Researcher: Which surface of the target does this antibody cover? The target is charged multivesicular body protein 1a from Schistosoma, possibly just one domain of it, and the binder is an Fv.

Target sequence: MFGNRTDKLQDSLIQLRISAKQVMRFSEKAARESEVQKQKLKKALTSGNIECGRIYAENAIRKQKESTNYLRMASRFDAVQSRVQTALTMNQVYFYRHCNFRW

Starting Fv: VH: QVQLVQSGAEVKKPGASVKVSCKASGYTFTDHKMNWVRQAPGQGLEWIGWIFPLSGVTKYNEKFKGRVTMTRDTSISTAYMELSRLRSDDTAVYYCATEEVEEEKGLEYWGQGTLVTVSS VL: DIQMTQSPSSLSASVGDRVTITCKASQNILSYLAWFQQKPGKAPKALIYSASNLQSGVPSRFSGSGSGTDFTLTISSLQPEDFATYYCQQDLFFPYTFGQGTKLEIK

Structure prediction before any mutation:
């Protein structure tokens, strides 16, 4: 009984952090792709190619929204992680009180 | 190639605030987190937090929450860290450092540091 | 917070020596550990990321190993420019935390 729940909570913390890091990676990638489209937009406008510029602008906006959505996902993982950390802390405090009191 | 240039040393009284700047060049500023780390004289390193410049999202070390604000100006590729209600134990060199998330290379490039001295 | 404990706190060695510095995390951090070198009056310089990967431009005499809670930085043949303070750092959990440092001095 003792330690088994703590191990599962610690494993959950690691998995949540890994998931948050993956989502942050996706967000950074989407941000870079948005910048690429913005540079293509700059070139298209400089050369008077307005129709291609409109496409690049739309692509840049879509990728920026994708990046923001990944950041929101990371925030949700952080919130869950905080709840799991609280449970781990409370489990350790409860274990200490009940074990030390009995012995 | 990658360069982080910080603002100059500051001397402050207790209770004041300080704002340190970090100007980035040699990479796309909005693509990487900007971290802030401090080092008190003769001591080790302490992480303060980061900002992601694209969104302005921040993560702070709870030790500094309520006293630290991180911002950026993407038009000049500059990140800022403001620490308020300064105390003498806030005397330290403050560093900015980049963190690329995709390749997970950690705190890869560092600024030269900004000495902030808090004294009566 | 995750505590990072380095051993030894300081170390004297000669040019050409093989040096080993250890870092212990207070809980499992997988391989999310970095090593930094700092010389007096200078910013830290990144050496190792993800426990064992060499940062760009870092000499091959530096190597890192370990996973979980126990990590090692090794310098296979010390050069005069390697005398510095070395820090480990975990970047899996917030807040990011550093070891207390290991000062490597010339014997």
């Amino acid at each position: 009984m003792f330690g088994n729940r703590t191990d599962k909570l610690q494993d959950s913390l690691i998995q949540l952090r890994i998931s948050a890091k993956q989502v942050m990676r996706f967000s950074e990638k989407a941000a870079r792709e948005s910048e690429v489209q913005k540079q293509k937009l700059k070139k298209a406008l400089t050369s008077g190619n307005i129709e291609c510029g409109r496409i690049y602008a739309e692509n840049a906006i879509r990728k920026q929204k994708e990046s923001t959505n990944y950041l929101r996902m990371a925030s949700r993982f952080d919130a869950v992680q905080s709840r799991v950390q609280t449970a781990l802390t409370m489990n350790q405090v409860y274990f200490y009180r009940h074990c030390n009191f009995r012995w | 190639q990658v360069q982080l240039v910080q603002s100059g040393a500051e001397v402050k009284k207790p209770g004041a605030s300080v704002k340190v700047s970090c100007k980035a060049s040699g990479y796309t500023f909005t693509d990487h987190k900007m971290n802030w780390v401090r080092q008190a004289p003769g001591q080790g390193l302490e992480w303060i937090g980061w900002i992601f410049p694209l969104s302005g999202v921040t993560k702070y070390n709870e030790k500094f929450k309520g006293r630290v604000t991180m911002t950026r100006d993407t038009s000049i590729s500059t990140a800022y860290m403001e620490l308020s209600r300064l105390r003498s134990d806030d005397t330290a060199v403050y560093y900015c450092a980049t963190e690329e998330v995709e390749e997970e290379k950690g705190l890869e490039y560092w600024g030269q540091g900004t000495l902030v001295t808090v004294s009566s | 917070d995750i505590q990072m404990t380095q051993s030894p706190s300081s170390l004297s060695a000669s040019v050409g020596d093989r040096v080993t510095i250890t870092c212990k995390a207070s809980q499992n951090i997988l391989s999310y550990l970095a090593w930094f070198q700092q010389k007096p009056g200078k910013a830290p310089k990144a050496l190792i990321y993800s426990a064992s990967n060499l940062q760009s431009g870092v000499p091959s005499r530096f190597s890192g190993s370990g996973s979980g809670t126990d990590f090692t930085l090794t310098i296979s043949s010390l050069q005069p420019e390697d005398f510095a303070t070395y820090y480990c750092q975990q970047d899996l959990f917030f807040p990011y935390t550093f070891g207390q440092g290991t000062k490597l001095e010339i014997k």

Modeller: It covers a helical surface, hydrophobic around L13, I14 and I18 and rich in charge from R17 and K21 through R25, E28 and R32. The light chain takes the stretch from L13 to K21. The heavy chain takes M24 to R32, along with L71. Antibody residues carry H: or L: for the heavy or light chain, target residues have no prefix, and numbering runs sequentially along each chain. All the structures and effects here come from computational predictions assessed at the interface, and none is measured.

Researcher: The first design carries H:K33R, in CDR-H1. What does the lysine touch, and how does arginine compare?

Modeller: The lysine only grazes M24. Arginine is predicted to bind better, so this design becomes the parent sequence, the best so far and the base for further mutations. H:R33 forms a salt bridge with E28, and H:L54 picks up contact with R32. Both side chains are positive, so the likely difference is that arginine's longer reach and broad guanidinium group suit the E28 carboxylate.

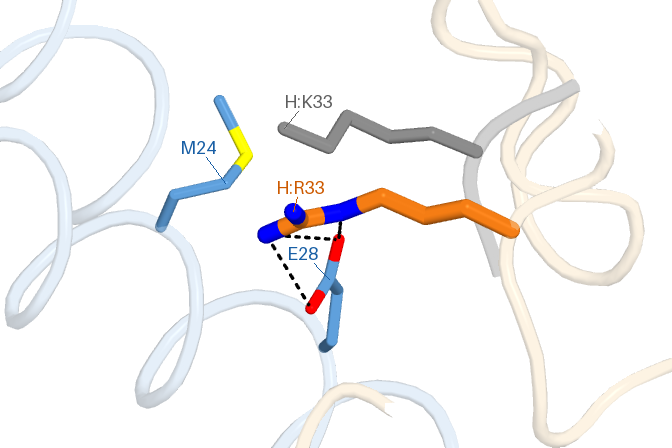
H:K33R is shown with target residues M24 and E28, with the old side chain in gray, the new one in orange and the target's residues in blue. Here and below, any dashes link polar atoms that lie close in one sampled model; the text goes by what most predictions agree on, which may be fewer bonds.

Researcher: What about H:R33L, which puts leucine where arginine pairs with E28?

Modeller: That is a large predicted loss, and the arginine stays. The variant has no reliable placement on the target, so I can't describe its contacts. Leucine offers neither charge nor hydrogen bonds, and it probably leaves E28 without a good partner.

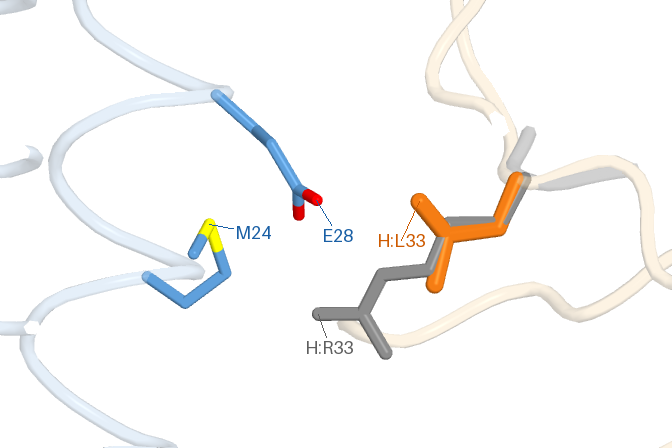
H:R33L is laid onto the parent's pose, beside target residues M24 and E28.

Researcher: And H:R33G, which removes that salt-bridging side chain altogether?

Modeller: Glycine is predicted to be very damaging too, and again the binding arrangement is uncertain. Since having no side chain fares badly as well, the missing arginine is a likelier explanation for both results than a clash from leucine.

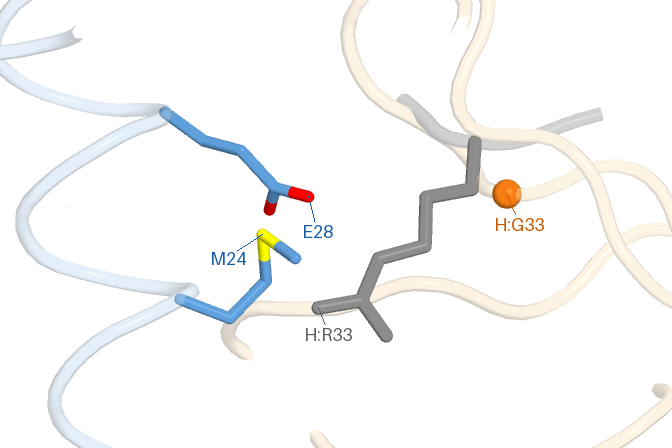
H:R33G is shown with target residues M24 and E28.

Researcher: Nearby in CDR-H1, H:D31 lies against R32. What does H:D31N do?

Modeller: It is predicted to be tolerated, with no real change, and the parent sequence keeps aspartate. Asparagine lies against R32 in the same way, while H:E102 gains a backbone hydrogen bond to R25. An aspartate beside an arginine might look like an essential charge pair, but its charge seems to add little here.

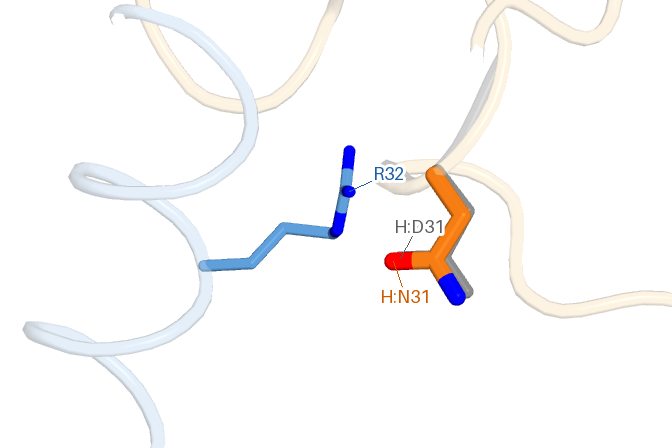
H:D31N is shown with target residue R32.

Researcher: In CDR-H3, the parent's H:V101 makes only glancing contact with R25, E28 and R32. How does H:V101T fare?

Modeller: Threonine is predicted to be advantageous, and it joins H:R33 in the parent sequence. It hydrogen bonds to E28, and H:D31 gains a backbone hydrogen bond to R32. Threonine keeps valine's branched shape but trades a methyl for a hydroxyl, which plausibly suits these charged surroundings. The bond to E28 doesn't appear in every model containing this threonine, so it may be only part of the reason.

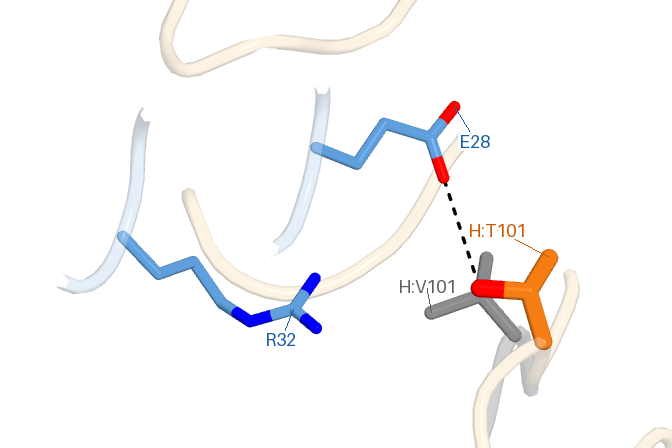
H:V101T is shown with target residues E28 and R32.

Researcher: Over in CDR-L1, L:Q27 just brushes L13. What happens with L:Q27V?

Modeller: The predicted effect is neutral, and the mutation isn't carried forward. Valine rests against Q10 instead. This position lies at the rim of the interface, where exchanging one peripheral contact for another probably matters little.

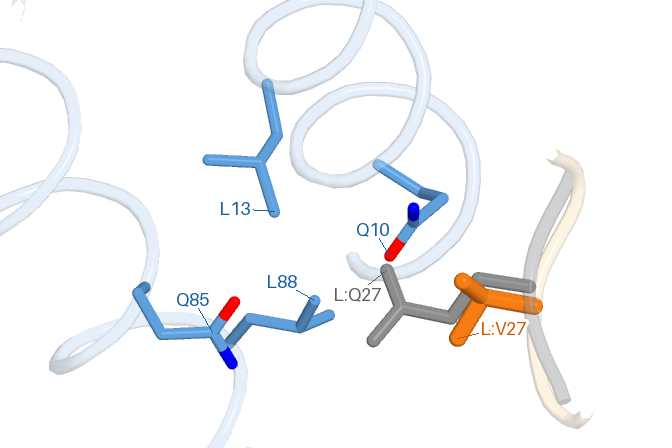
L:Q27V is shown with target residues Q10, L13, Q85 and L88.

Researcher: H:L54, in CDR-H2, sits against A31, R32 and E35. What about H:L54M?

Modeller: This design is predicted to bind worse, so leucine remains. Methionine touches the same residues, which leaves the loss unexplained by contacts. One possibility is that branched leucine fits the helix surface more snugly, while the more flexible methionine pays more to be held still.

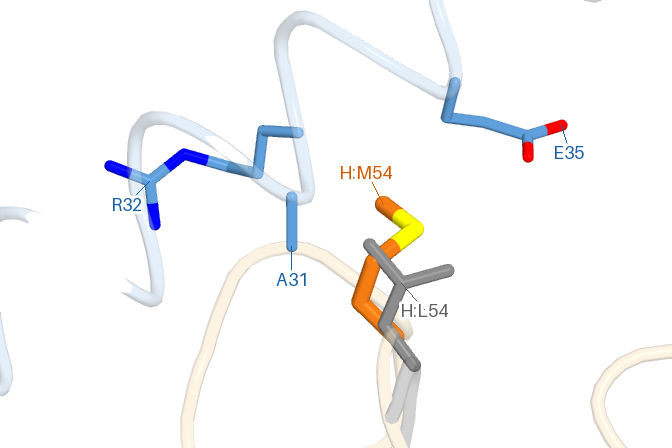
H:L54M is shown with target residues A31, R32 and E35.

Researcher: In CDR-L3, L:L92 leans on R17 and hydrogen bonds to it through the backbone. What is the prediction for L:L92R?

Modeller: It is predicted to be strongly harmful and is set aside. No dependable bound structure emerges, so the reason has to be inferred. The mutation brings a long, positive side chain next to R17, with K21 nearby. Repulsion there could disturb both the packing and the backbone bond. Arginine is therefore useful opposite the acidic E28 but apparently ill suited to this basic stretch.

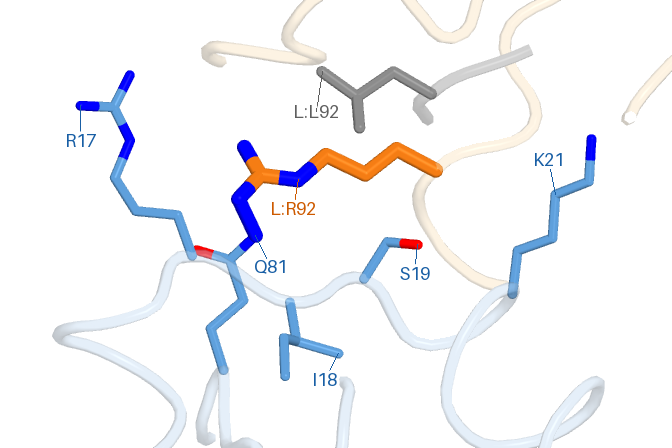
L:L92R is shown with target residues R17, I18, S19, K21 and Q81.

Researcher: Back in CDR-H2, H:S55 has no consistent contact with the target. Does H:S55T change anything?

Modeller: It gives a predicted gain and enters the parent sequence alongside H:R33 and H:T101. Threonine makes only a faint contact with A31, hardly enough to explain the result. Its extra methyl may fill a little space or steady the loop that carries H:L54, but that is conjecture.

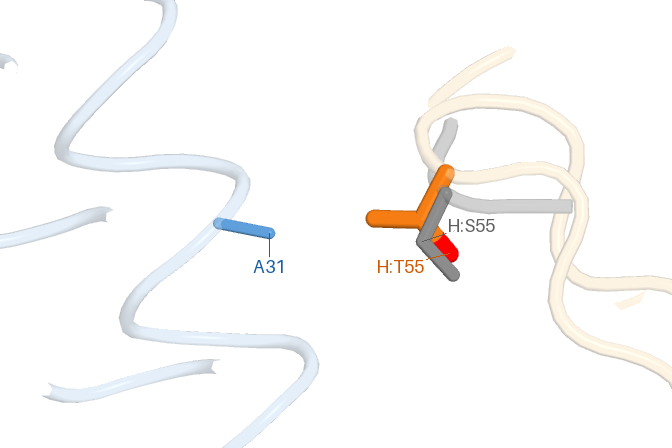
H:S55T is shown with target residue A31.

Researcher: L:F93, in CDR-L3, covers L13, I14 and R17. How does L:F93Y compare?

Modeller: Tyrosine is predicted to be harmless but no improvement, so phenylalanine is kept. The new ring holds on to R17 and loses the packing with L13 and I14. That suggests the contact with R17 may be the more important job for this ring.

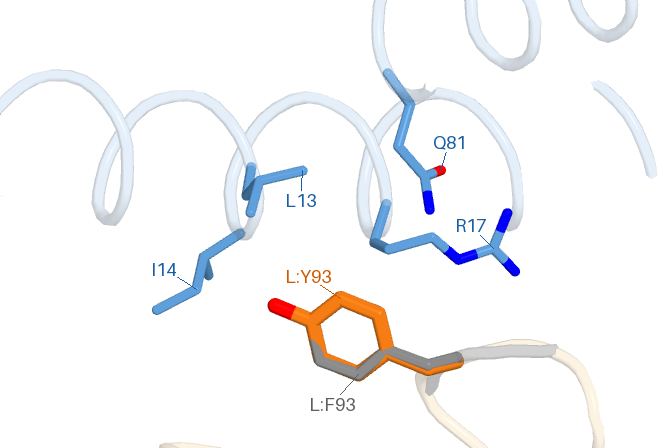
L:F93Y is shown with target residues L13, I14, R17 and Q81.

Researcher: In the current parent, H:R33 both presses against E28 and forms the salt bridge. What does H:R33Q do?

Modeller: Glutamine is predicted to bind far worse, and the parent sequence is unchanged. It still lies against E28 and even hydrogen bonds to it, while on the light chain L:Y32 takes over contact with I18 from L:L30. A neutral hydrogen bond apparently can't replace the charge pair. Taken with the lysine result, this suggests the position needs both a positive charge and the geometry to bring it to E28.

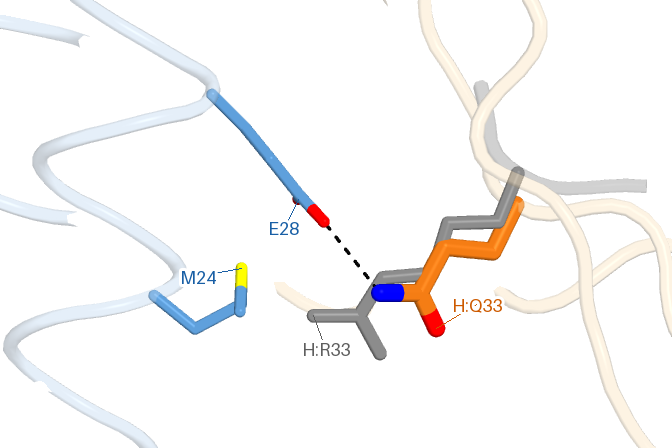
H:R33Q is shown with target residues M24 and E28.

Researcher: L:F94 also rests on R17. What about L:F94Y?

Modeller: Predicted binding is essentially unchanged, and the parent keeps phenylalanine. Tyrosine rests on R17 too. Either aromatic ring can lie along an arginine side chain, and the added hydroxyl seems to contribute nothing.

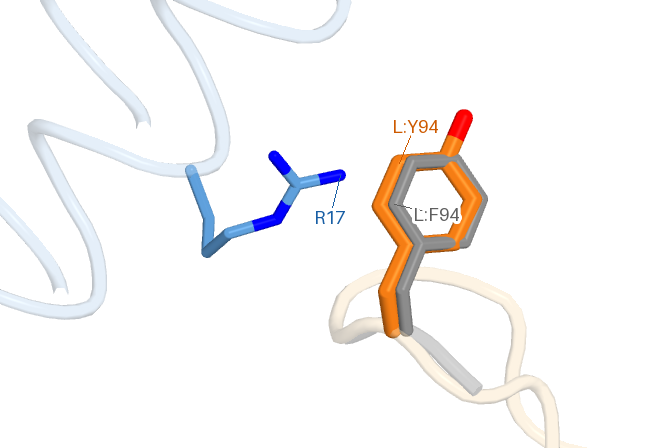
L:F94Y is shown with target residue R17.

Researcher: In CDR-L2, L:N53 makes no lasting contact with the target. How does L:N53K fare?

Modeller: It is predicted to make no appreciable difference and isn't retained. Lysine doesn't engage the target either. The added positive charge is probably too far from the basic residues on the helix to matter.

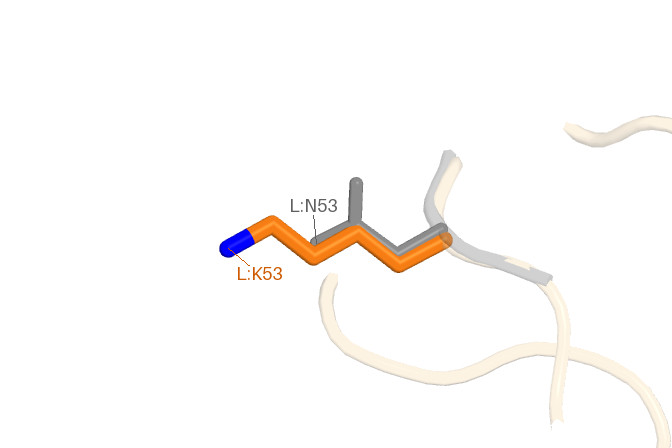
L:N53K is shown with no target residue close enough to be drawn.

Researcher: What if H:R33S puts a small polar residue in place of the arginine that pairs with E28?

Modeller: The result is a large predicted loss, so arginine stays. Serine makes no stable contact with the target, and the interface shifts. H:T101 now lies against E28 and hydrogen bonds to R32, and L:Y32 meets I18. Meanwhile H:D31 loses both its packing and its backbone bond with R32, and L:D91 loses its backbone bond to K21. With changes reaching both chains, the salt bridge may be helping to hold the whole Fv in position.

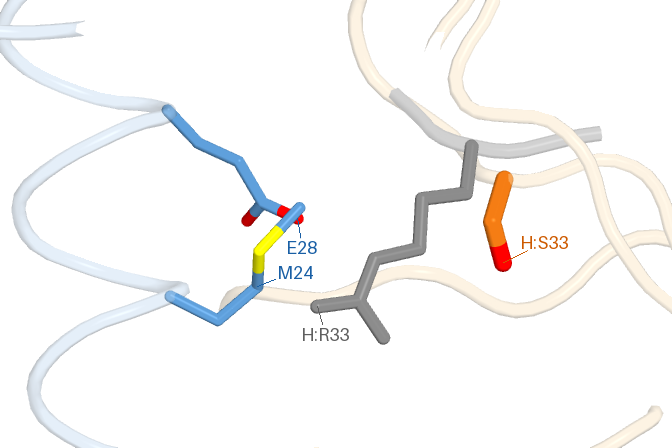
H:R33S is shown with target residues M24 and E28.

Researcher: H:D31 now has a backbone hydrogen bond to R32 as well as packing against it. What does H:D31G do?

Modeller: Glycine is predicted to be tolerated, without a gain, and aspartate remains. The packing goes but the backbone bond survives. H:T101 also hydrogen bonds to E28, and H:E102 makes a backbone bond to R25. These may offset a small loss, but together with the asparagine result, this suggests the side chain here is largely dispensable.

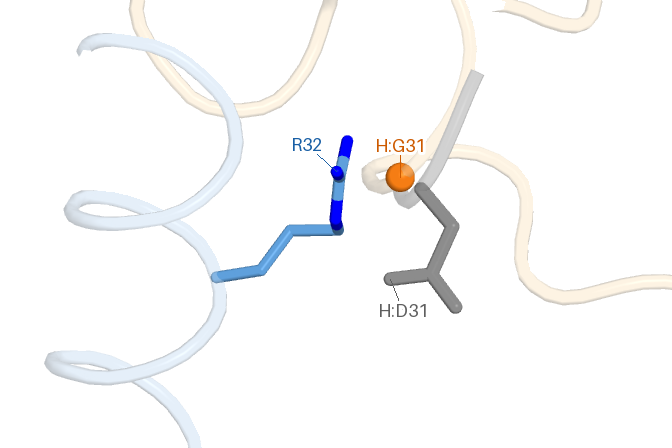
H:D31G is shown with target residue R32.

Researcher: Which design comes out best overall?

Modeller: The one combining H:K33R, H:S55T and H:V101T, with the light chain unchanged. It is predicted to bind far better than the starting Fv, and its interface is modelled with confidence.

Final Fv: VH: QVQLVQSGAEVKKPGASVKVSCKASGYTFTDHRMNWVRQAPGQGLEWIGWIFPLTGVTKYNEKFKGRVTMTRDTSISTAYMELSRLRSDDTAVYYCATEETEEEKGLEYWGQGTLVTVSS VL: DIQMTQSPSSLSASVGDRVTITCKASQNILSYLAWFQQKPGKAPKALIYSASNLQSGVPSRFSGSGSGTDFTLTISSLQPEDFATYYCQQDLFFPYTFGQGTKLEIK

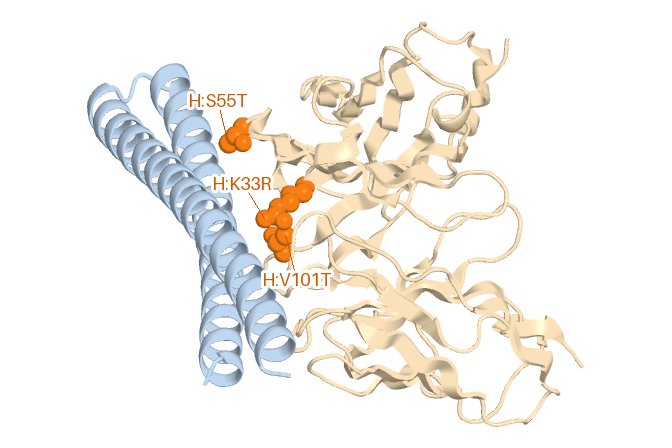
The whole final complex is shown with the target in pale blue, the binder in pale orange and the side chains that differ from the start as orange spheres.

Researcher: So what does this target want from a binder?

Modeller: Above all, the predictions favor arginine at H:33, forming a salt bridge with E28. Lysine does less well, and leucine, glycine, glutamine and serine do far worse. They also favor threonine over valine at H:101, among the charged residues, and over serine at H:55, for less clear reasons. Leucine is preferred to methionine at H:54, against A31, R32 and E35. In the final model H:W50, H:F52 and H:V57 cover M24, E28 and L71 respectively, and H:E102 pairs with R32, though no mutation tests these positions.

On the light chain, the predictions support leucine at L:92 and aromatic rings, phenylalanine or tyrosine, at L:93 and L:94, all gathered around R17. L:N28 and L:L30 cover the patch at I14 and I18, while L:Y32 and the backbone of L:D91 hold K21, also untested. H:31, L:27 and L:53 accept the substitutions tried with no predicted benefit. The main things to avoid are losing the arginine opposite E28 and placing one at L:92, beside the target's own R17.